Scientist: The target is an acyl carrier protein from Eubacteriales, with this sequence: MIDKLRKIISENIFVEMENLEKLSSNDKLTNIGLDSINLIYIIGEIEEQFGFNFIDEELFLENFETLEKISDLINKRKNVNIDDSRIKK

The starting design is a 74-residue minibinder: QPPLYEGMSPEVILEFFEWLVRKNPKYARHPERFRKKLEEIKDPKEREDKLRRYLKRAYLLLPEAFEEFVEERQ

Predicted starting complex, target first:
Amino acid sequence: MIDKLRKIISENIFVEMENLEKLSSNDKLTNIGLDSINLIYIIGEIEEQFGFNFIDEELFLENFETLEKISDLINKRKNVNIDDSRIKK
Amino acid sequence: QPPLYEGMSPEVILEFFEWLVRKNPKYARHPERFRKKLEEIKDPKEREDKLRRYLKRAYLLLPEAFEEFVEERQ
Repeated sequence: MIDKLRKIISENIFVEMENLEKLSSNDKLTNIGLDSINLIYIIGEIEEQFGFNFIDEELFLENFETLEKISDLINKRKNVNIDDSRIKK
Repeated sequence: QPPLYEGMSPEVILEFFEWLVRKNPKYARHPERFRKKLEEIKDPKEREDKLRRYLKRAYLLLPEAFEEFVEERQ
């Protein structure tokens, strides 16, 4: 998951993967150029590559400002859609 | 009342994203990549649905830019 997320970010902020790999999961991505414009495309890539859609209430720059926050949102959405089906056996 | 962006044609939506790049030239590659991804989708309804989802994200993340675009078109 994290490597796939880093690749999406690098392609849309135009930073080297090496620079993303040096960030801790809590470092703010706005420090390397994340903003509301490139986030439009980052969110779209995440939805396509991970197979889910974020809800409207999640679409704020603050919610995507670190790798940890983005990872948590992805896991929350994927688990709701997938785990509910599997719980019923 | 539905939001004004829900009534925009696919052509106008694409115009919005190109306008956004003209205001912020460092993002010039995003519309090109996005257009290529849309061309890979063969179903016209699926293409339009994807385009509208991107517009919705833009409206939620940049509501003032959307309003400025609408005003400039008048």

How does it sit on the target?

Colleague: All the structures and binding outcomes here come from computation, and none is measured. The binder's Phe17, Phe34, Tyr54, Leu61 and Leu62 cover a largely hydrophobic target helix bearing Ile37, Ile40 and Tyr41. Around them, basic side chains from the binder's second and third helices pair with the target's Glu11, Glu45, Glu47, Glu48 and Asp56.

Scientist: Taking that as the working design, what does R33H do in the second helix?

Colleague: It ranks about level. Arg33 forms salt bridges with target Glu11 and Glu45 and a hydrogen bond to Asn12, while the shorter histidine keeps no lasting contact. Those links appear dispensable here, but the working design stays unchanged.

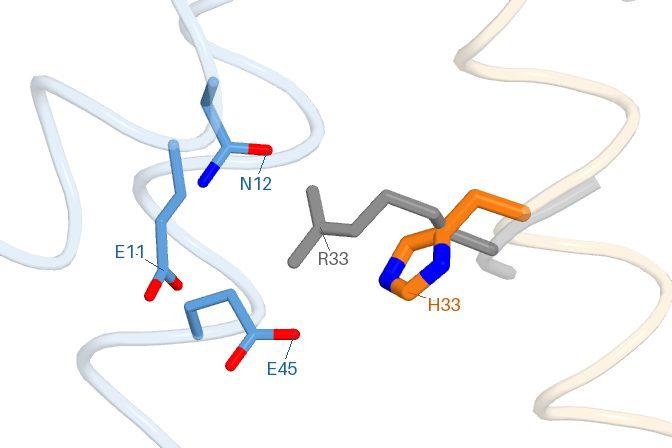
R33H beside target Glu11, Asn12 and Glu45, with the old side chain gray, the new one orange and target residues blue. Here and below, any dashes link polar atoms that lie close in one sampled model; the text counts only contacts that most of the models share.

Scientist: And H30D, a turn earlier?

Colleague: The ranking hardly moves. His30 hydrogen-bonds to target Asn12 and rests against Phe14, Asn38 and Tyr41, all of which aspartate gives up. Binder Tyr27 shifts from target Asp35 to Tyr41, and binder Arg29 reaches the target's Val15 backbone, which may compensate.

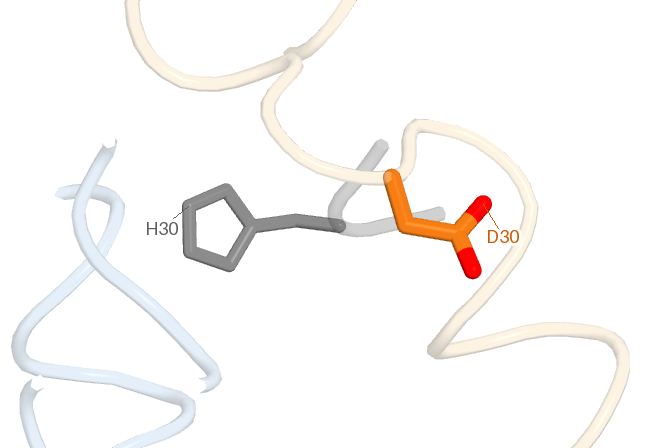
H30D, with the old binder laid onto the new pose and no target residue near enough to draw.

Scientist: What about L62S, in the loop after the third helix?

Colleague: Predicted binding is much the same. Leucine lies against target Ser36 and Ile37, which serine only grazes. New polar links, including a salt bridge from binder Lys26 to target Asp35, may offset the lost packing.

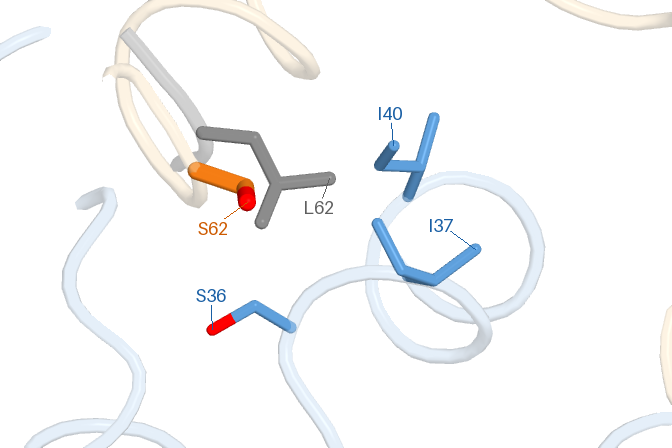
L62S near target Ser36, Ile37 and Ile40.

Scientist: How does K37N fare in the second helix?

Colleague: It is neither favored nor disfavored. Neutral asparagine loses lysine's salt bridges to target Glu45 and Glu48, and binder Arg33 loses its own too. Such pairs may contribute little because water competes for the charges.

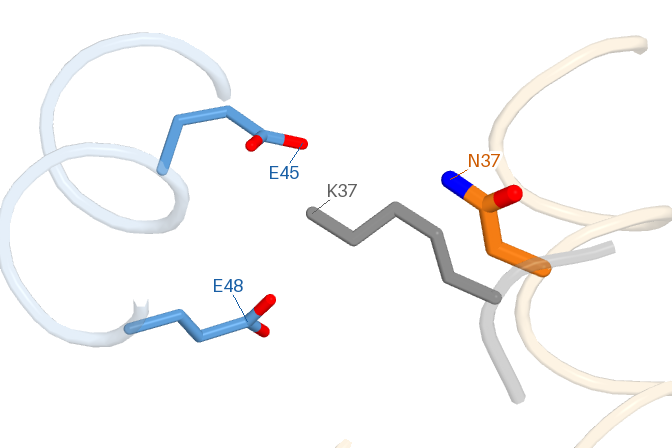
K37N with target Glu45 and Glu48.

Scientist: And R29Q, early in that helix?

Colleague: This mutant ranks alongside the working design. Glutamine leans on target Phe14 as arginine does, so that contact seems not to need a charge.

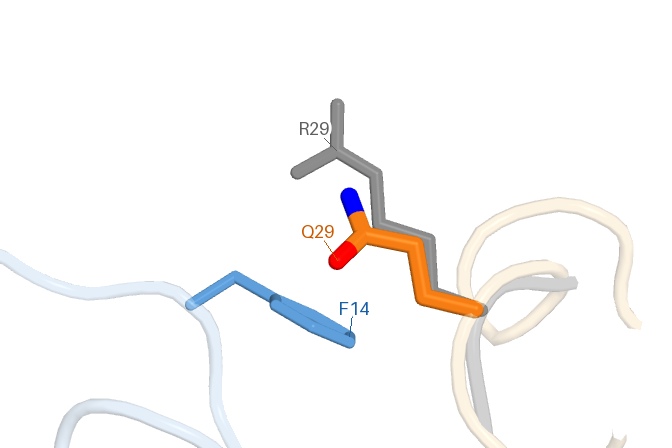
R29Q beside target Phe14.

Scientist: What comes of F34W, also in the second helix?

Colleague: There is no appreciable change in silico. Either aromatic side chain sits against target Tyr41, and the larger tryptophan finds no additional partner.

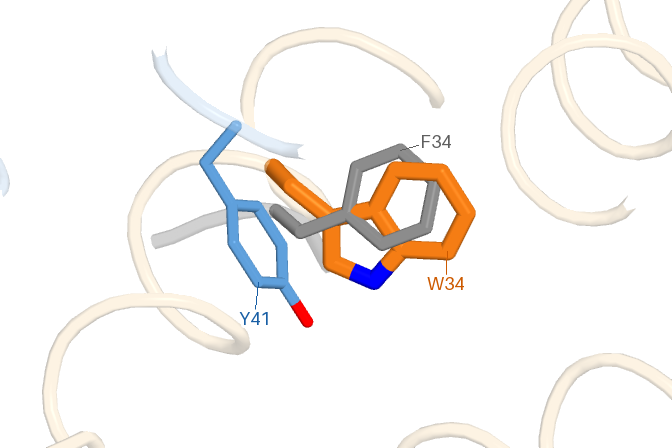
F34W next to target Tyr41.

Scientist: Suppose N24W, in a loop, comes with Y54Q in the third helix?

Colleague: The pair comes out roughly even. Tryptophan keeps asparagine's contact with target Ile37, while glutamine meets target Ile40 and Tyr41 where tyrosine meets Tyr41 and Gly44. The starting sequence remains the working design.

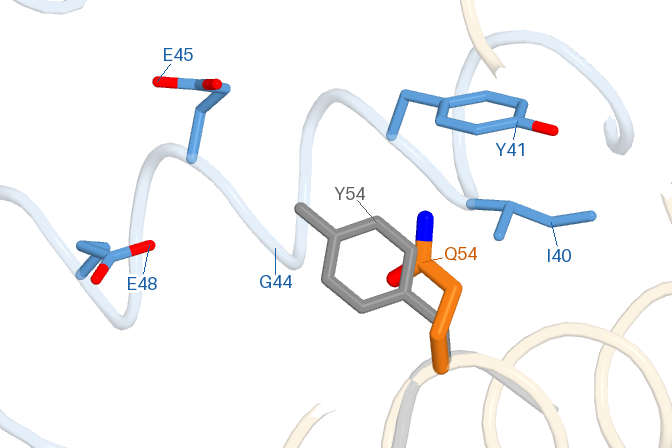
Y54Q among target Ile40, Tyr41, Gly44, Glu45 and Glu48.

Scientist: What does P31L do in the second helix?

Colleague: It ranks better and becomes the working design. The contacts don't explain why, since both residues merely brush target Tyr41. Proline restricts the backbone and lacks an amide hydrogen, so replacing it may let this helix settle more favorably.

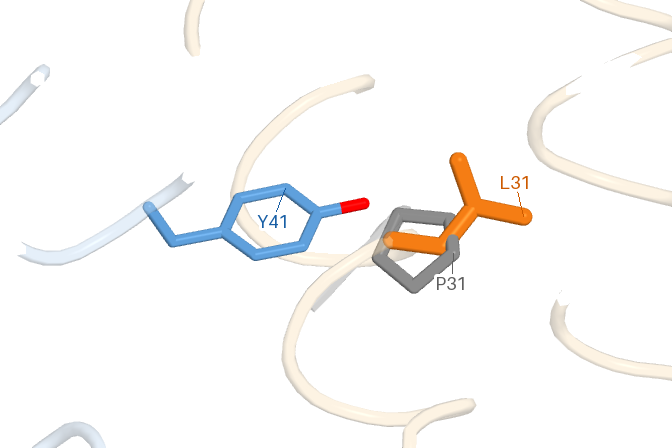
P31L near target Tyr41.

Scientist: With Leu31 in place, how about K50P in the third helix?

Colleague: The calculation shows no real preference. Lysine's salt bridge to target Glu48 disappears, and proline offers nothing in its place. The contacts leave this tolerance unexplained, and Lys50 stays.

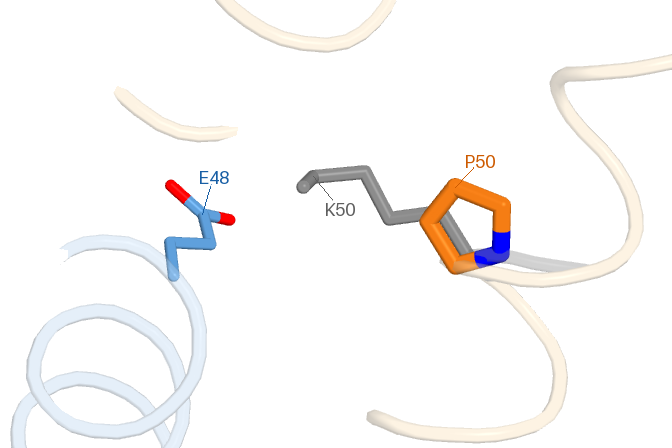
K50P beside target Glu48.

Scientist: And Y54Q with L61T, both in that helix?

Colleague: Together they leave the ranking essentially unchanged. Leu61 reaches target Leu39, Ile40 and Phe60, whereas the smaller threonine meets only Leu59. Position 54 trades target Tyr41 and Gly44 for Ile40. Added packing elsewhere, such as binder Leu20 against target Ile37, may balance the losses.

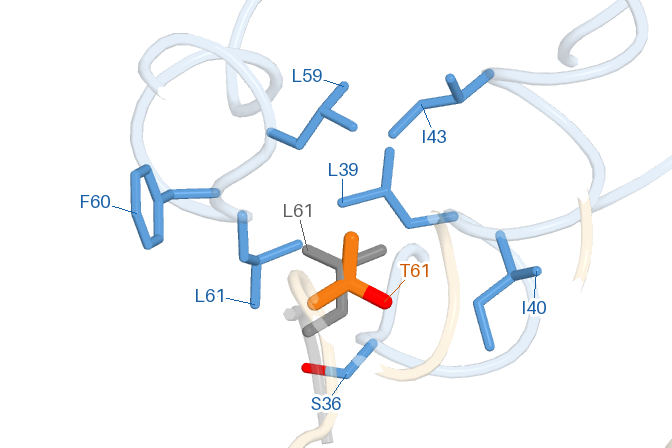
L61T with target residues including Leu39, Ile40, Leu59 and Phe60.

Scientist: What about Y54D alone?

Colleague: It also holds level, despite bringing a negative charge toward an acidic surface. Aspartate gives up target Tyr41 and Gly44 and only skims Ile40, so the binder's tyrosine ring seems unnecessary in this working design.

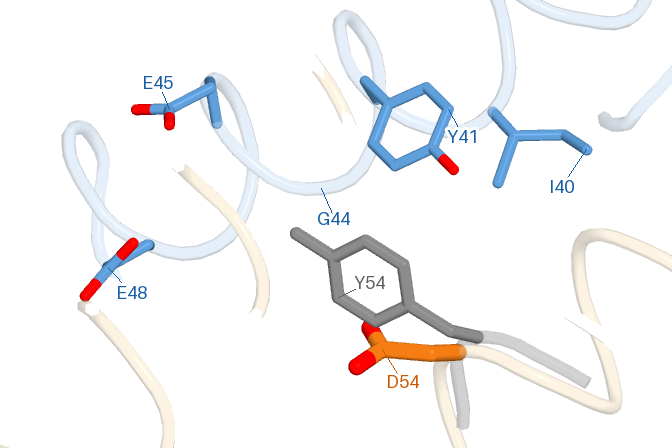
Y54D among target Ile40, Tyr41, Gly44, Glu45 and Glu48.

Scientist: How do Y27M and R29V fare, where the loop enters the second helix?

Colleague: They rank neither higher nor lower. Methionine lacks tyrosine's hydroxyl and loses the hydrogen bond to target Asp35, but keeps Ile37 and adds Asn38. Valine takes over arginine's contact with target Phe14. Neither mutation is kept.

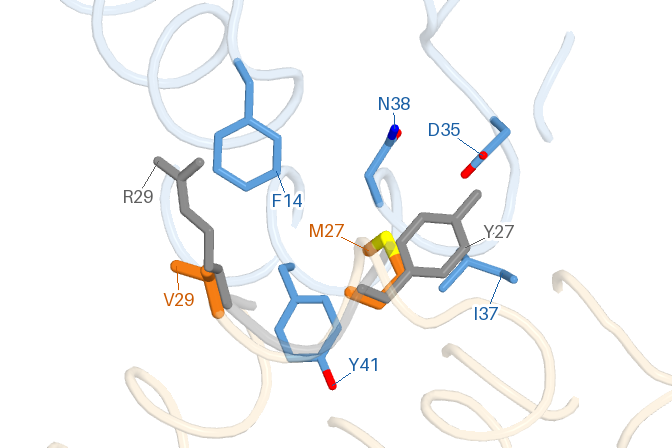
Y27M and R29V with target Phe14, Asp35, Ile37, Asn38 and Tyr41.

Scientist: And R57L, in the third helix?

Colleague: That mutation is predicted to boost binding and is carried forward. Arginine touches target Ile43 and forms a salt bridge with Glu47. Leucine forgoes the bridge and lies against both Ile43 and Leu59 of the target, suggesting that this patch suits a nonpolar partner. Nearby, binder Ala58 and Leu62 gain contact with target Ile40, and binder Tyr54 hydrogen-bonds to target Glu48.

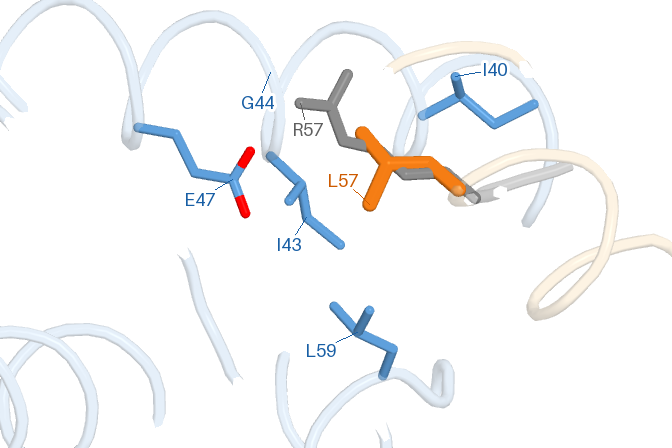
R57L among target Ile40, Ile43, Gly44, Glu47 and Leu59.

Scientist: What happens with Q1S at the amino terminus, V12T and L20V in the first helix, and H30N in the second?

Colleague: This mutant outperforms the working design in silico and replaces it. Positions 1 and 12 stay off the interface. Val20 meets target Ile37, which Leu20 no longer reaches at this stage. Asn30 preserves histidine's hydrogen bond to the target's Asn12 backbone and its contacts with Phe14 and Tyr41. Because the mutations arrive together, none can take the credit alone.

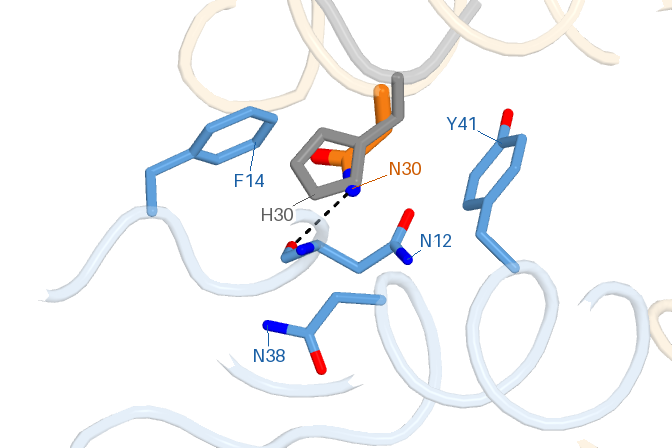
H30N with target Asn12, Phe14, Asn38 and Tyr41.

Scientist: And I13V in the first helix, with A58G in the third?

Colleague: The pair is favored by the calculation, so both join the working design. Position 13 has no persistent partner on the target, and position 58 only grazes target Ile40, before and after. Elsewhere, binder Phe17 gains target Ile40, binder Leu61 gains target Ile43, and binder Tyr54 hydrogen-bonds to the target's Glu45 backbone. Smaller residues may let the helices seat differently, though their separate effects are unknown.

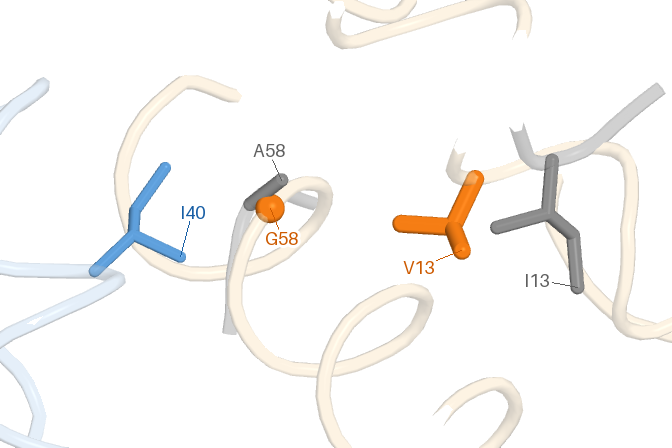
A58G and I13V, with target Ile40.

Scientist: What about R33Y in the second helix and K50R in the third?

Colleague: That mutant ranks lower and is set aside. Tyrosine hydrogen-bonds to target Glu11 but cannot keep the salt bridges to Glu11 and Glu45, while Arg50 retains lysine's bridge to target Glu48. Binder Tyr54 also comes away from target Tyr41. Since R33H loses the same bridges without penalty in the starting design, charge alone is a doubtful explanation. The bulk of either new residue might matter.

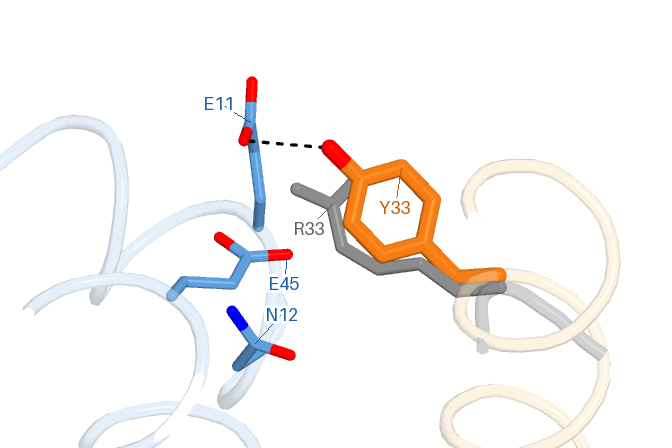
R33Y beside target Glu11, Asn12 and Glu45.

Scientist: How does R29V do with F34L, both in the second helix?

Colleague: They are predicted to diminish binding and are not kept. Position 29 still meets target Phe14, and position 34 target Tyr41. However, binder Tyr54 loses target Tyr41 and the Glu45 backbone, and binder Leu61 loses target Ile43. The earlier tolerance of Val29 and Trp34 hints that an aromatic ring at 34 supports its neighbors, but no mutant isolates F34L.

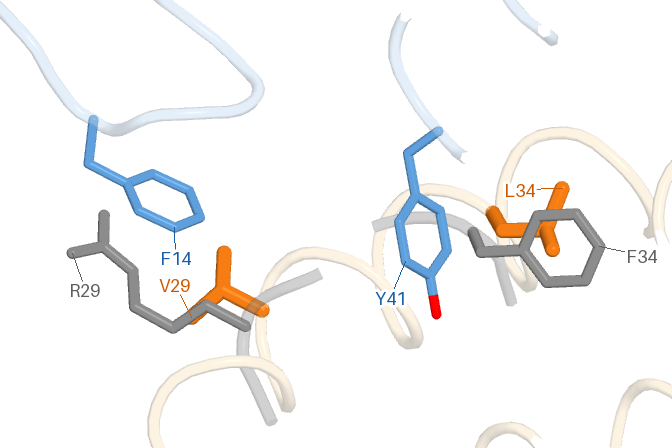
R29V and F34L with target Phe14 and Tyr41.

Scientist: And L31A, in the same helix?

Colleague: It performs on a par with the working design, which keeps Leu31. Alanine, like leucine, makes only glancing contact with target Tyr41. That fits the idea that the earlier gain comes from removing proline, with little owed to leucine's side chain.

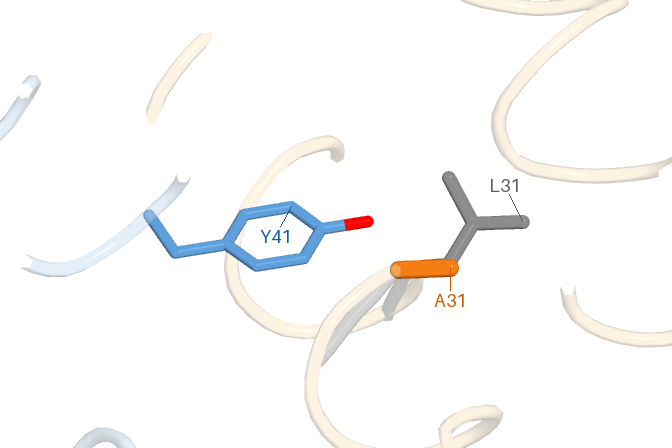
L31A near target Tyr41.

Scientist: What do K50V and L57R do in the third helix?

Colleague: The combination underperforms in silico. Valine drops the salt bridge to target Glu48. Arg57 pairs with target Glu47 and Asp56 and still touches Leu59, but loses Ile43, while binder Tyr54 loses its hydrogen bonds to the target. With K50P neutral and R57L favored earlier, the returning arginine is the likelier cause, although both mutations could contribute.

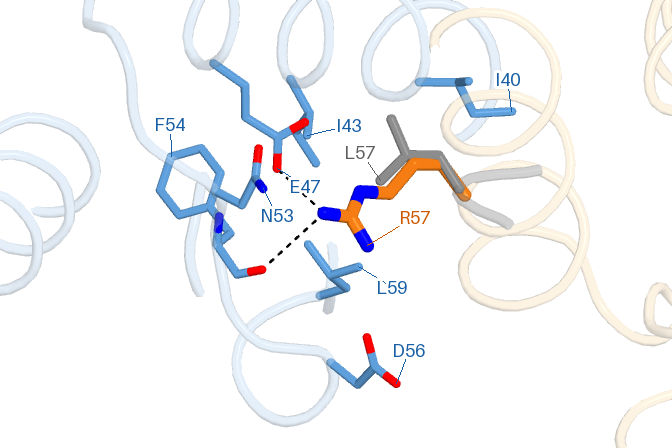
L57R with target residues including Ile43, Glu47, Asp56 and Leu59.

Scientist: Which design comes out best overall?

Colleague: The one carrying Q1S, V12T, I13V, L20V, H30N, P31L, R57L and A58G. It ranks far better than the start, and its interface is predicted with confidence. Its sequence is: SPPLYEGMSPETVLEFFEWVVRKNPKYARNLERFRKKLEEIKDPKEREDKLRRYLKLGYLLLPEAFEEFVEERQ

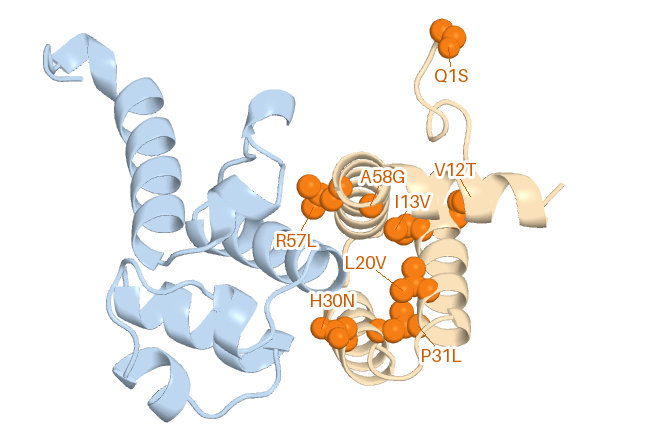
The whole final complex, with the target pale blue, the binder pale orange and side chains that differ from the start as orange spheres.

Scientist: So what does this target want from a binder?

Colleague: The predictions favor nonpolar cover for the target's Ile37, Ile40, Tyr41, Ile43 and Leu59. The binder supplies it with aromatic Phe17, Phe34 and Tyr54 and aliphatic Val20, Leu57, Leu61 and Leu62, though positions 54, 61 and 62 accept polar replacements in earlier designs. The clearest preferences, each isolated by a single mutation, are leucine over arginine at 57 and leucine over proline at 31, where alanine serves about as well. Smaller residues at 13 and 58 are favored as a pair.

Around that center, the best-ranked design uses Asn30 to hydrogen-bond to the target's Asn12 backbone, Tyr54 to reach target Glu45 and Glu48, and basic residues at 33, 50, 53 and 56 to face the acidic rim. Several salt bridges can go with little predicted cost, so they seem a poor reason to sacrifice hydrophobic contact. The calculations argue against proline at 31 and arginine at 57, and against the combinations R33Y with K50R and R29V with F34L, both of which pull binder Tyr54 off target Tyr41.